Sequence changes in a minibinder against a putative pterin-4-alpha-carbinolamine dehydratase

The target was a putative pterin-4-alpha-carbinolamine dehydratase from Alphaproteobacteria.

Target sequence: MAREKLGQEELKSALDALGGWTLAADGLSMQRSFVFKNFSEAFAFMTRVAMAAEQLDHHPDWSNVYKTVDVTLNTHDAGGLTELDFKLAKRINSYFGS

Starting binder sequence: GDDDDIDIVLEITASEGPGPEIVVDDDFRRNLLDAFDTDDPDLRRRYAAAADRALEQLRRARRRFPGRRLTINVSIRRR

In silico complex, binder last:
Amino acid sequence: MAREKLGQEELKSALDALGGWTLAADGLSMQRSFVFKNFSEAFAFMTRVAMAAEQLDHHPDWSNVYKTVDVTLNTHDAGGLTELDFKLAKRINSYFGS
Amino acid sequence: GDDDDIDIVLEITASEGPGPEIVVDDDFRRNLLDAFDTDDPDLRRRYAAAADRALEQLRRARRRFPGRRLTINVSIRRR
Repeated sequence: MAREKLGQEELKSALDALGGWTLAADGLSMQRSFVFKNFSEAFAFMTRVAMAAEQLDHHPDWSNVYKTVDVTLNTHDAGGLTELDFKLAKRINSYFGS
Repeated sequence: GDDDDIDIVLEITASEGPGPEIVVDDDFRRNLLDAFDTDDPDLRRRYAAAADRALEQLRRARRRFPGRRLTINVSIRRR
């Protein structure tokens, strides 16, 4: 159920509610870049995300350079974005905006 | 013990050229421990132990590659 690809109308509504994420041109992934004050904050953020990813058994594509963390989410098995991507993204947003 | 099998796994890459200073001090540690959102004292203790192991790995990387730019990715492993 959570791994079912979202329809176009559901996707649009979920992106609007989530905030901060950019849909890829093909509509199959979404990304957000997070910039922190220093590496300590970026490291703590990545640790929080890693814990959430382990809990959800759903892991981002991401990279870090010093105080910048780039995150891309999709559900490969569904061939696009699912509720699980949005569940994880919502948690990720909460770790940055808190 | 057996319930302490949580690891913060670091993937550390050093590139050529200088990078920003990364200082692993008490404020760094405190900030990392604040990332563990739990009020379970046993779980908090397990994360703290994992954090101290991870911070020592980061310190070793700093000593091995002084002044070099480090790229660091983080994951959690449980047994």

All structures and effects on binding were predicted by computer, and none was measured experimentally.

Trial 1 combined I8R and L32T in the starting binder, the initial reference. I8, in the first strand, grazed target T47, while L32, in the first helix, rested against target F43 and T47. Predicted affinity fell sharply, and the pair was dropped. The variant could not be placed reliably on the target. A smaller, more polar residue at 32 or a charge at 8 may have disrupted hydrophobic packing.

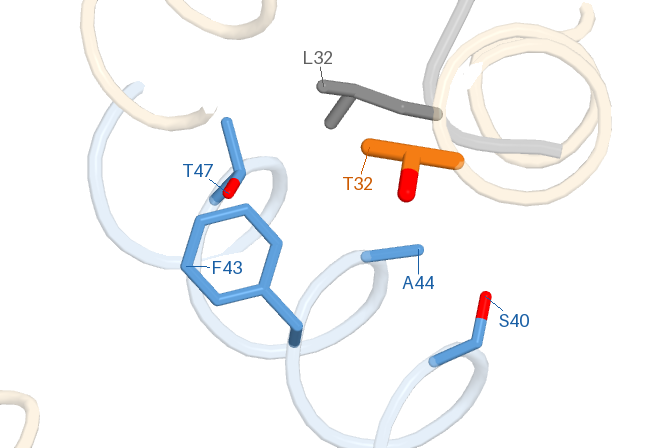
Binder change L32T, with the old side chain in gray, the new one in orange, and target S40, F43, A44 and T47 in blue. Throughout, dashed lines are the polar contacts of just the one model drawn; only those that persist from model to model count as bonds in the text.

Trial 2 made N73T in the binder's second strand, where asparagine lightly touched target S63 and N64. Predicted affinity increased, and the variant became the reference. T73 packed against target W62. Threonine's branched side chain favors extended backbones, so it may also have steadied the strand.

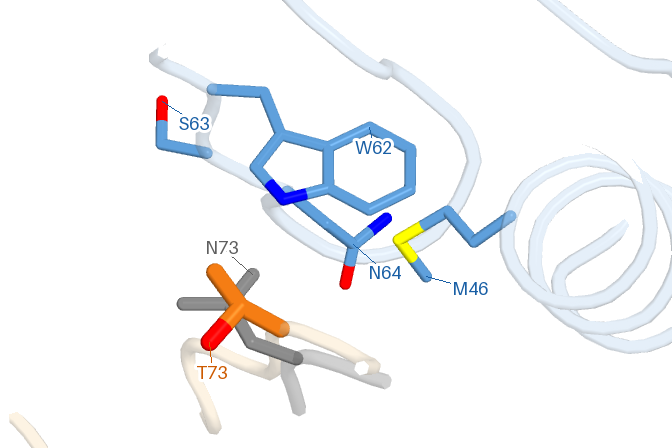
N73T with target M46, W62, S63 and N64.

Trial 3 paired Y47M, at a second-helix residue touching target M51, with V74F, at a second-strand residue touching target F43 and M46. The result was a large predicted loss, and neither was kept. Methionine still met M51, and phenylalanine additionally reached target T47, A50 and W62, but binder T73 lost its packing against W62. The ring may have crowded the strand, although its effect was not isolated.

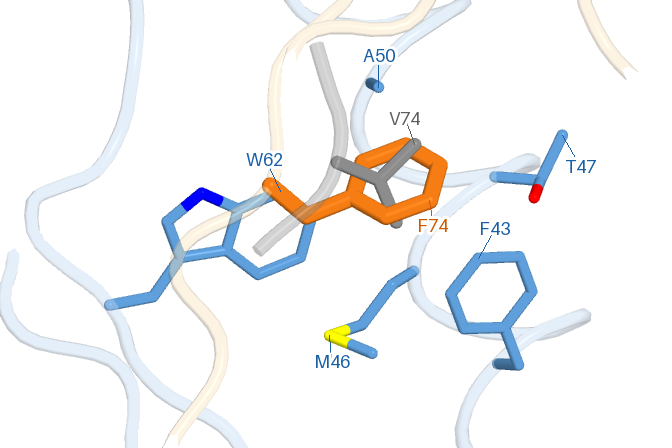
V74F with target F43, M46, T47, A50 and W62.

Trial 4 introduced I72N and V74Q in the second strand. I72 contacted target F39 and shared a backbone hydrogen bond with target N64, while V74 lay against target F43 and M46. Predicted affinity rose, and both changes entered the reference. N72 kept the backbone bond but lost F39. Q74 retained valine's contacts and hydrogen-bonded to target T47 and the F43 backbone, while its own backbone bonded to target W62. These bonds plausibly outweighed the lost packing.

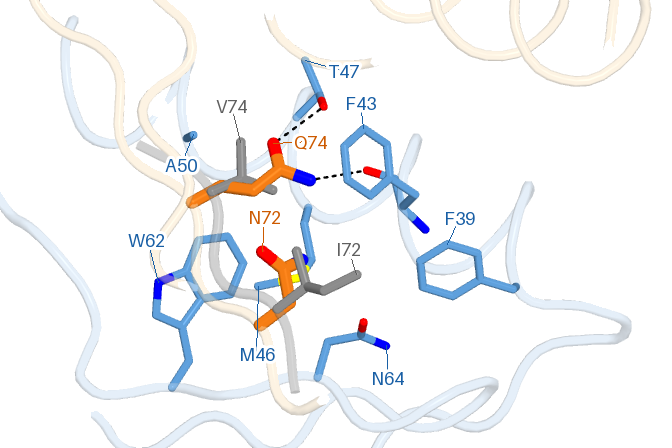
V74Q and I72N with target F39, F43, M46, T47, A50, W62 and N64.

Trial 5 tested L70N, at a second-strand residue that only skimmed target N64, V65 and Y66. The change was expected to reduce affinity greatly and was discarded. Asparagine made the same faint contacts, and binder I76 lost touch with target E54. The contacts did not account for so large an effect; leucine may have supported the binder's own fold.

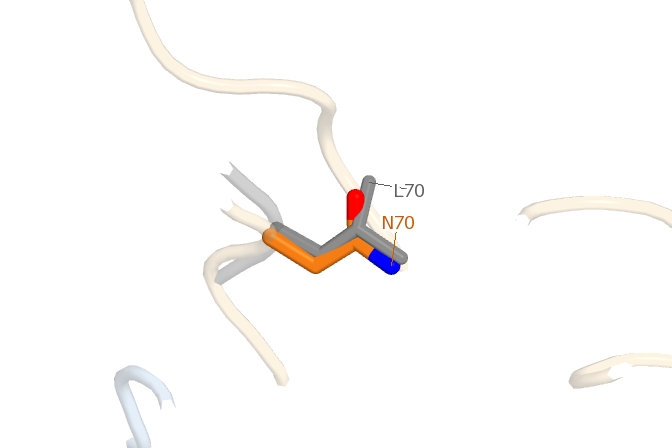
L70N, with no target residue near enough to be drawn.

Trial 6 made L58Q in the second helix, where leucine lay against target F39 and F43. Predicted affinity decreased steeply, so leucine stayed. No dependable model of the complex emerged. A polar amide was probably a poor partner for these aromatic rings.

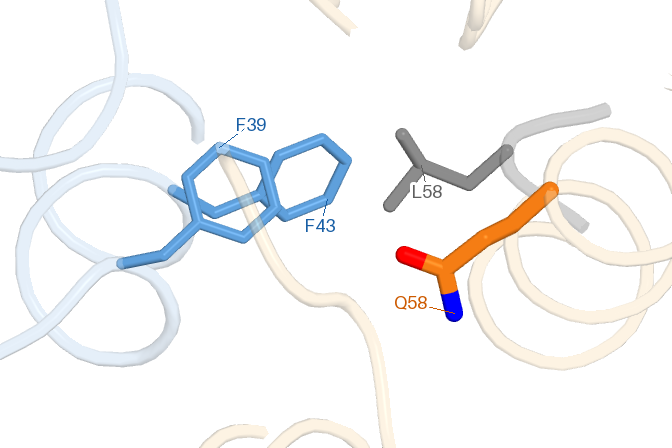
L58Q, overlaid on the earlier design's pose, with target F39 and F43.

Trial 7 combined I22L, at a loop residue touching target F39, with L70H, at the fringe of target N64, V65 and Y66. A predicted loss left the reference unchanged. L22 reached target Y66 as well as F39, and H70 remained peripheral. Binder N31 lost its bond to the target S40 backbone, and binder Y47 left target M51, suggesting a shift in how the helices sat.

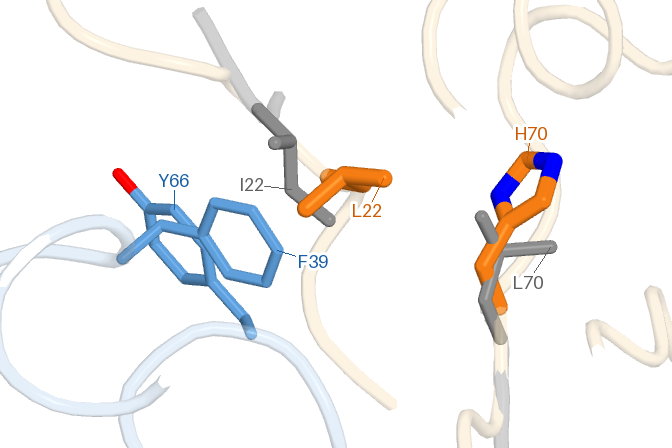
I22L and L70H with target F39 and Y66, the old binder overlaid on the new pose.

Trial 8 joined L70I to T73L. L70 brushed target N64, V65 and Y66, and T73 contacted target W62 and S63. Predicted affinity fell, and both changes were set aside. I70 stayed marginal, while L73 kept S63 but lost W62. Giving up threonine's contact and strand preference may have contributed.

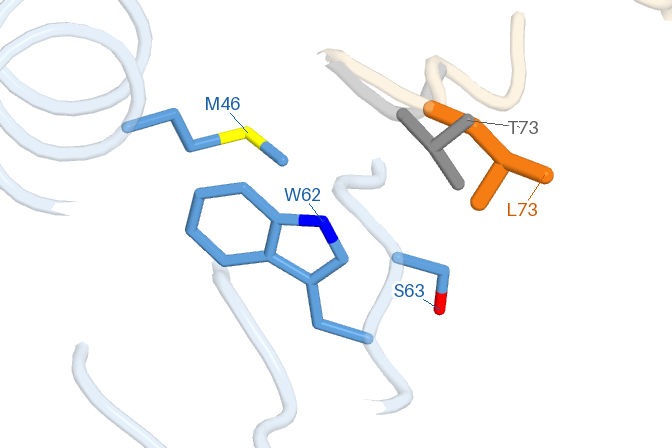
T73L with target M46, W62 and S63.

Trial 9 introduced Q74F and I76L. Q74 hydrogen-bonded to target T47 and the F43 backbone, and I76, further along the strand, covered target A50, M51 and E54. The pair brought a large predicted loss and was rejected. L76 kept the same partners, and F74 packed broadly against target F43, M46, T47, A50 and W62. That packing apparently could not replace glutamine's side-chain hydrogen bonds.

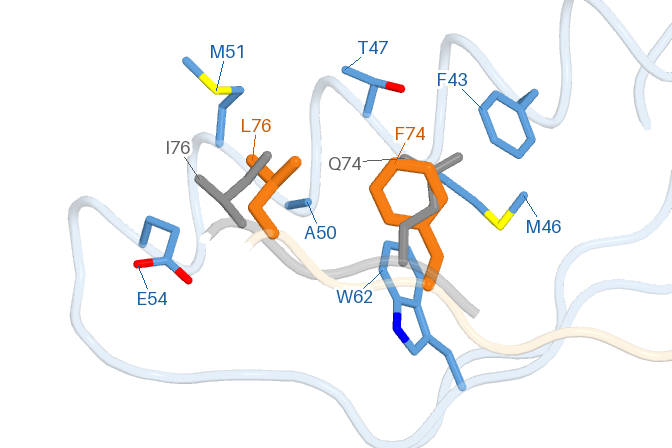
Q74F and I76L with target F43, M46, T47, A50, M51, E54 and W62.

Trial 10 tested L58I, at the helical leucine facing target F39 and F43. Predicted affinity decreased, and leucine was retained. Isoleucine touched both rings too, so the contacts offered no clear explanation. Together with L58Q, this suggested that the site needed leucine's shape or helix preference as well as its hydrophobicity.

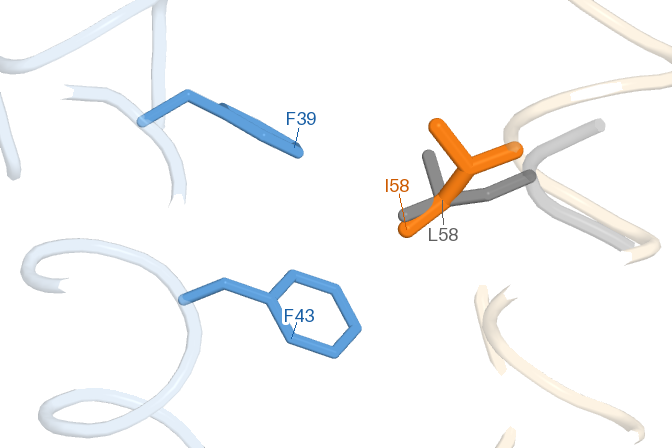
L58I with target F39 and F43.

Trial 11 paired E21H, at a loop residue grazing target Y66, with F28W, at a first-helix residue seated on target F39, S40 and F43. Predicted affinity fell markedly, and the reference stood. Both new residues kept those partners, but contacts with the target S40 backbone, M51 and E54 were lost by binder N31, Y47 and I76, respectively. The larger indole may have nudged the binder out of position.

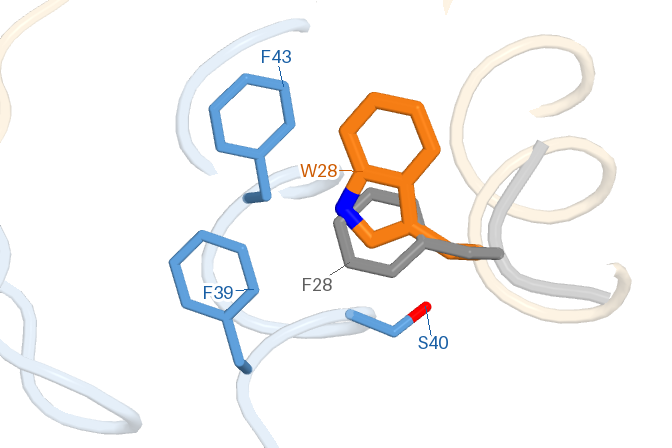
F28W with target F39, S40 and F43.

Trial 12 combined L55V, at a second-helix residue in faint contact with target F43, and the reversion N72I, where asparagine shared a backbone bond with target N64. The pair was expected to enhance affinity and was carried forward. V55 made no stable target contact. I72 kept the backbone bond and regained target F39, while binder Q74 exchanged its bond to the F43 backbone for packing against target T47. Renewed cover of F39 was a likely cause, which suggested that V74Q had driven the gain in trial 4.

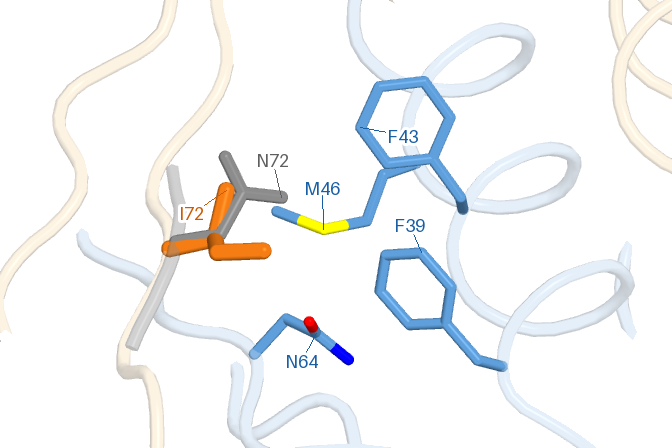
N72I with target F39, F43, M46 and N64.

Trial 13 made I76V, shortening the strand residue that lay over target A50, M51 and E54. Predicted affinity was essentially unchanged, and the reference kept isoleucine. Valine held A50 and M51 but not E54, implying that this outer contact mattered little.

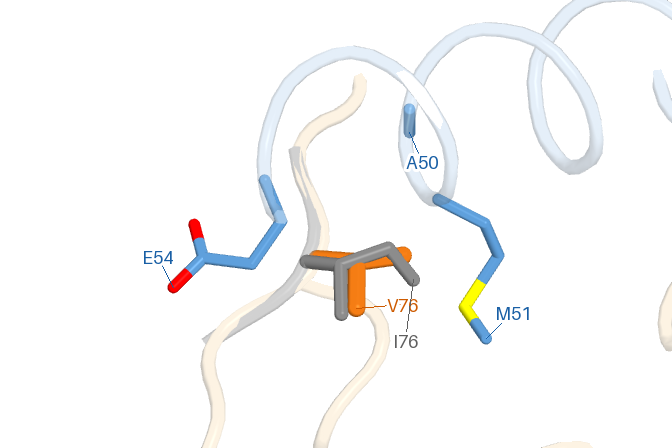
I76V with target A50, M51 and E54.

Trial 14 introduced I22K and F28M. Both original residues touched target F39, and F28 also met target S40 and F43. A large predicted loss followed, and neither was adopted. M28 kept its partners, but K22 only grazed target F39 and Y66, and binder N31 lost bonds to target E41 and the S40 backbone. A charged lysine and a flexible methionine probably covered the aromatic patch less well.

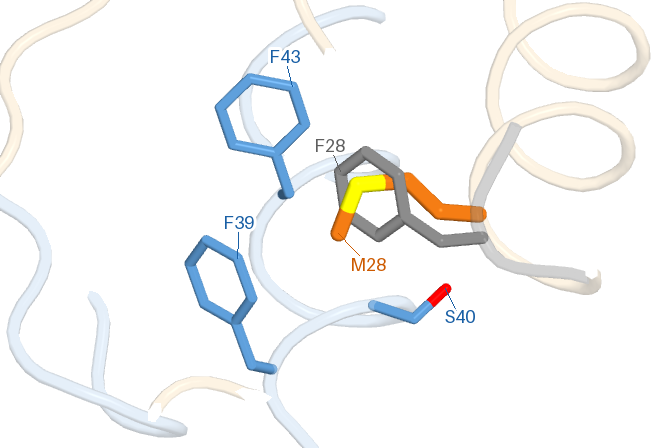
F28M with target F39, S40 and F43.

Trial 15 tested T71Q, at a second-strand residue resting on target V65. Predicted affinity stayed about level, and threonine remained. Glutamine reached target S63 as well as V65, so the site seemed to tolerate a longer polar side chain without benefiting from it.

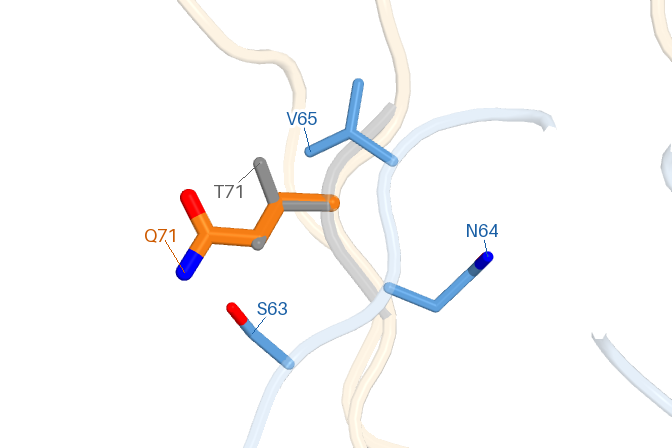
T71Q with target S63, N64 and V65.

Trial 16 combined D52R and Q74M. D52, in the second helix, had no persistent target contact, whereas Q74 lay against target F43, M46 and T47 and hydrogen-bonded to T47. The changes were expected to reduce affinity severely and were dropped. The modelled complex was too uncertain to assign contacts. Methionine lacked glutamine's hydrogen-bonding amide, but the charge reversal could also have disturbed the binder.

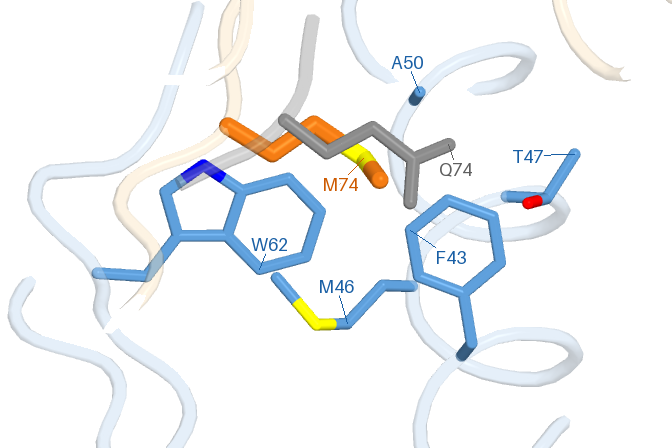
Q74M with target F43, M46, T47, A50 and W62.

Trial 17 made F28Y and L32I in the first helix, where F28 contacted target F39, S40 and F43, and L32 contacted target F43 and T47. Predicted affinity decreased greatly, and the reference was retained. Y28 had no lasting target contact, I32 kept only F43, and binder N31 lost its bonds to target S40 and E41. The added hydroxyl or the altered branching may have unseated the helix.

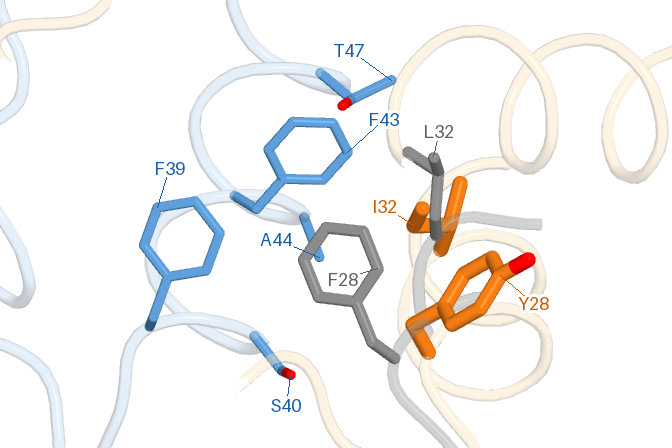
L32I and F28Y with target F39, S40, F43, A44 and T47.

The best design came from trial 12 and carried L55V, N73T and V74Q, with a large predicted gain in affinity over the start and a confidently modelled interface.

Final binder sequence: GDDDDIDIVLEITASEGPGPEIVVDDDFRRNLLDAFDTDDPDLRRRYAAAADRAVEQLRRARRRFPGRRLTITQSIRRR

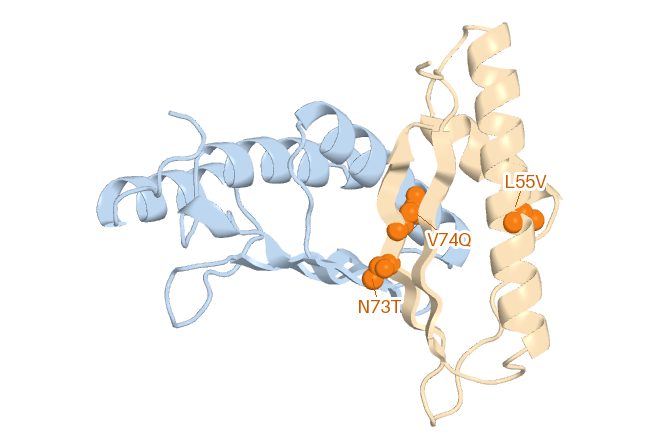
The final complex, with the target in pale blue, the binder in pale orange, and side chains differing from the start as orange spheres.

Overall, the predictions favored closely fitted hydrophobic cover of target F39 and F43, supplied by binder L10, I22, F28, L32, L58 and I72, with binder N31 hydrogen-bonding to target S40 and E41 alongside. They also favored a binder strand paired with target N64 and bearing threonine at 73, glutamine at 74 to bond with target T47, and isoleucine or valine at 76 over target A50 and M51. Leucine was preferred at binder 58, and at 70 despite its slight target contact, and the clearest changes to avoid were polar replacements at those positions. On the weaker evidence of paired changes, the predictions also disfavored phenylalanine or methionine at binder 74, lysine at 22, and the tested replacements of F28 and L32.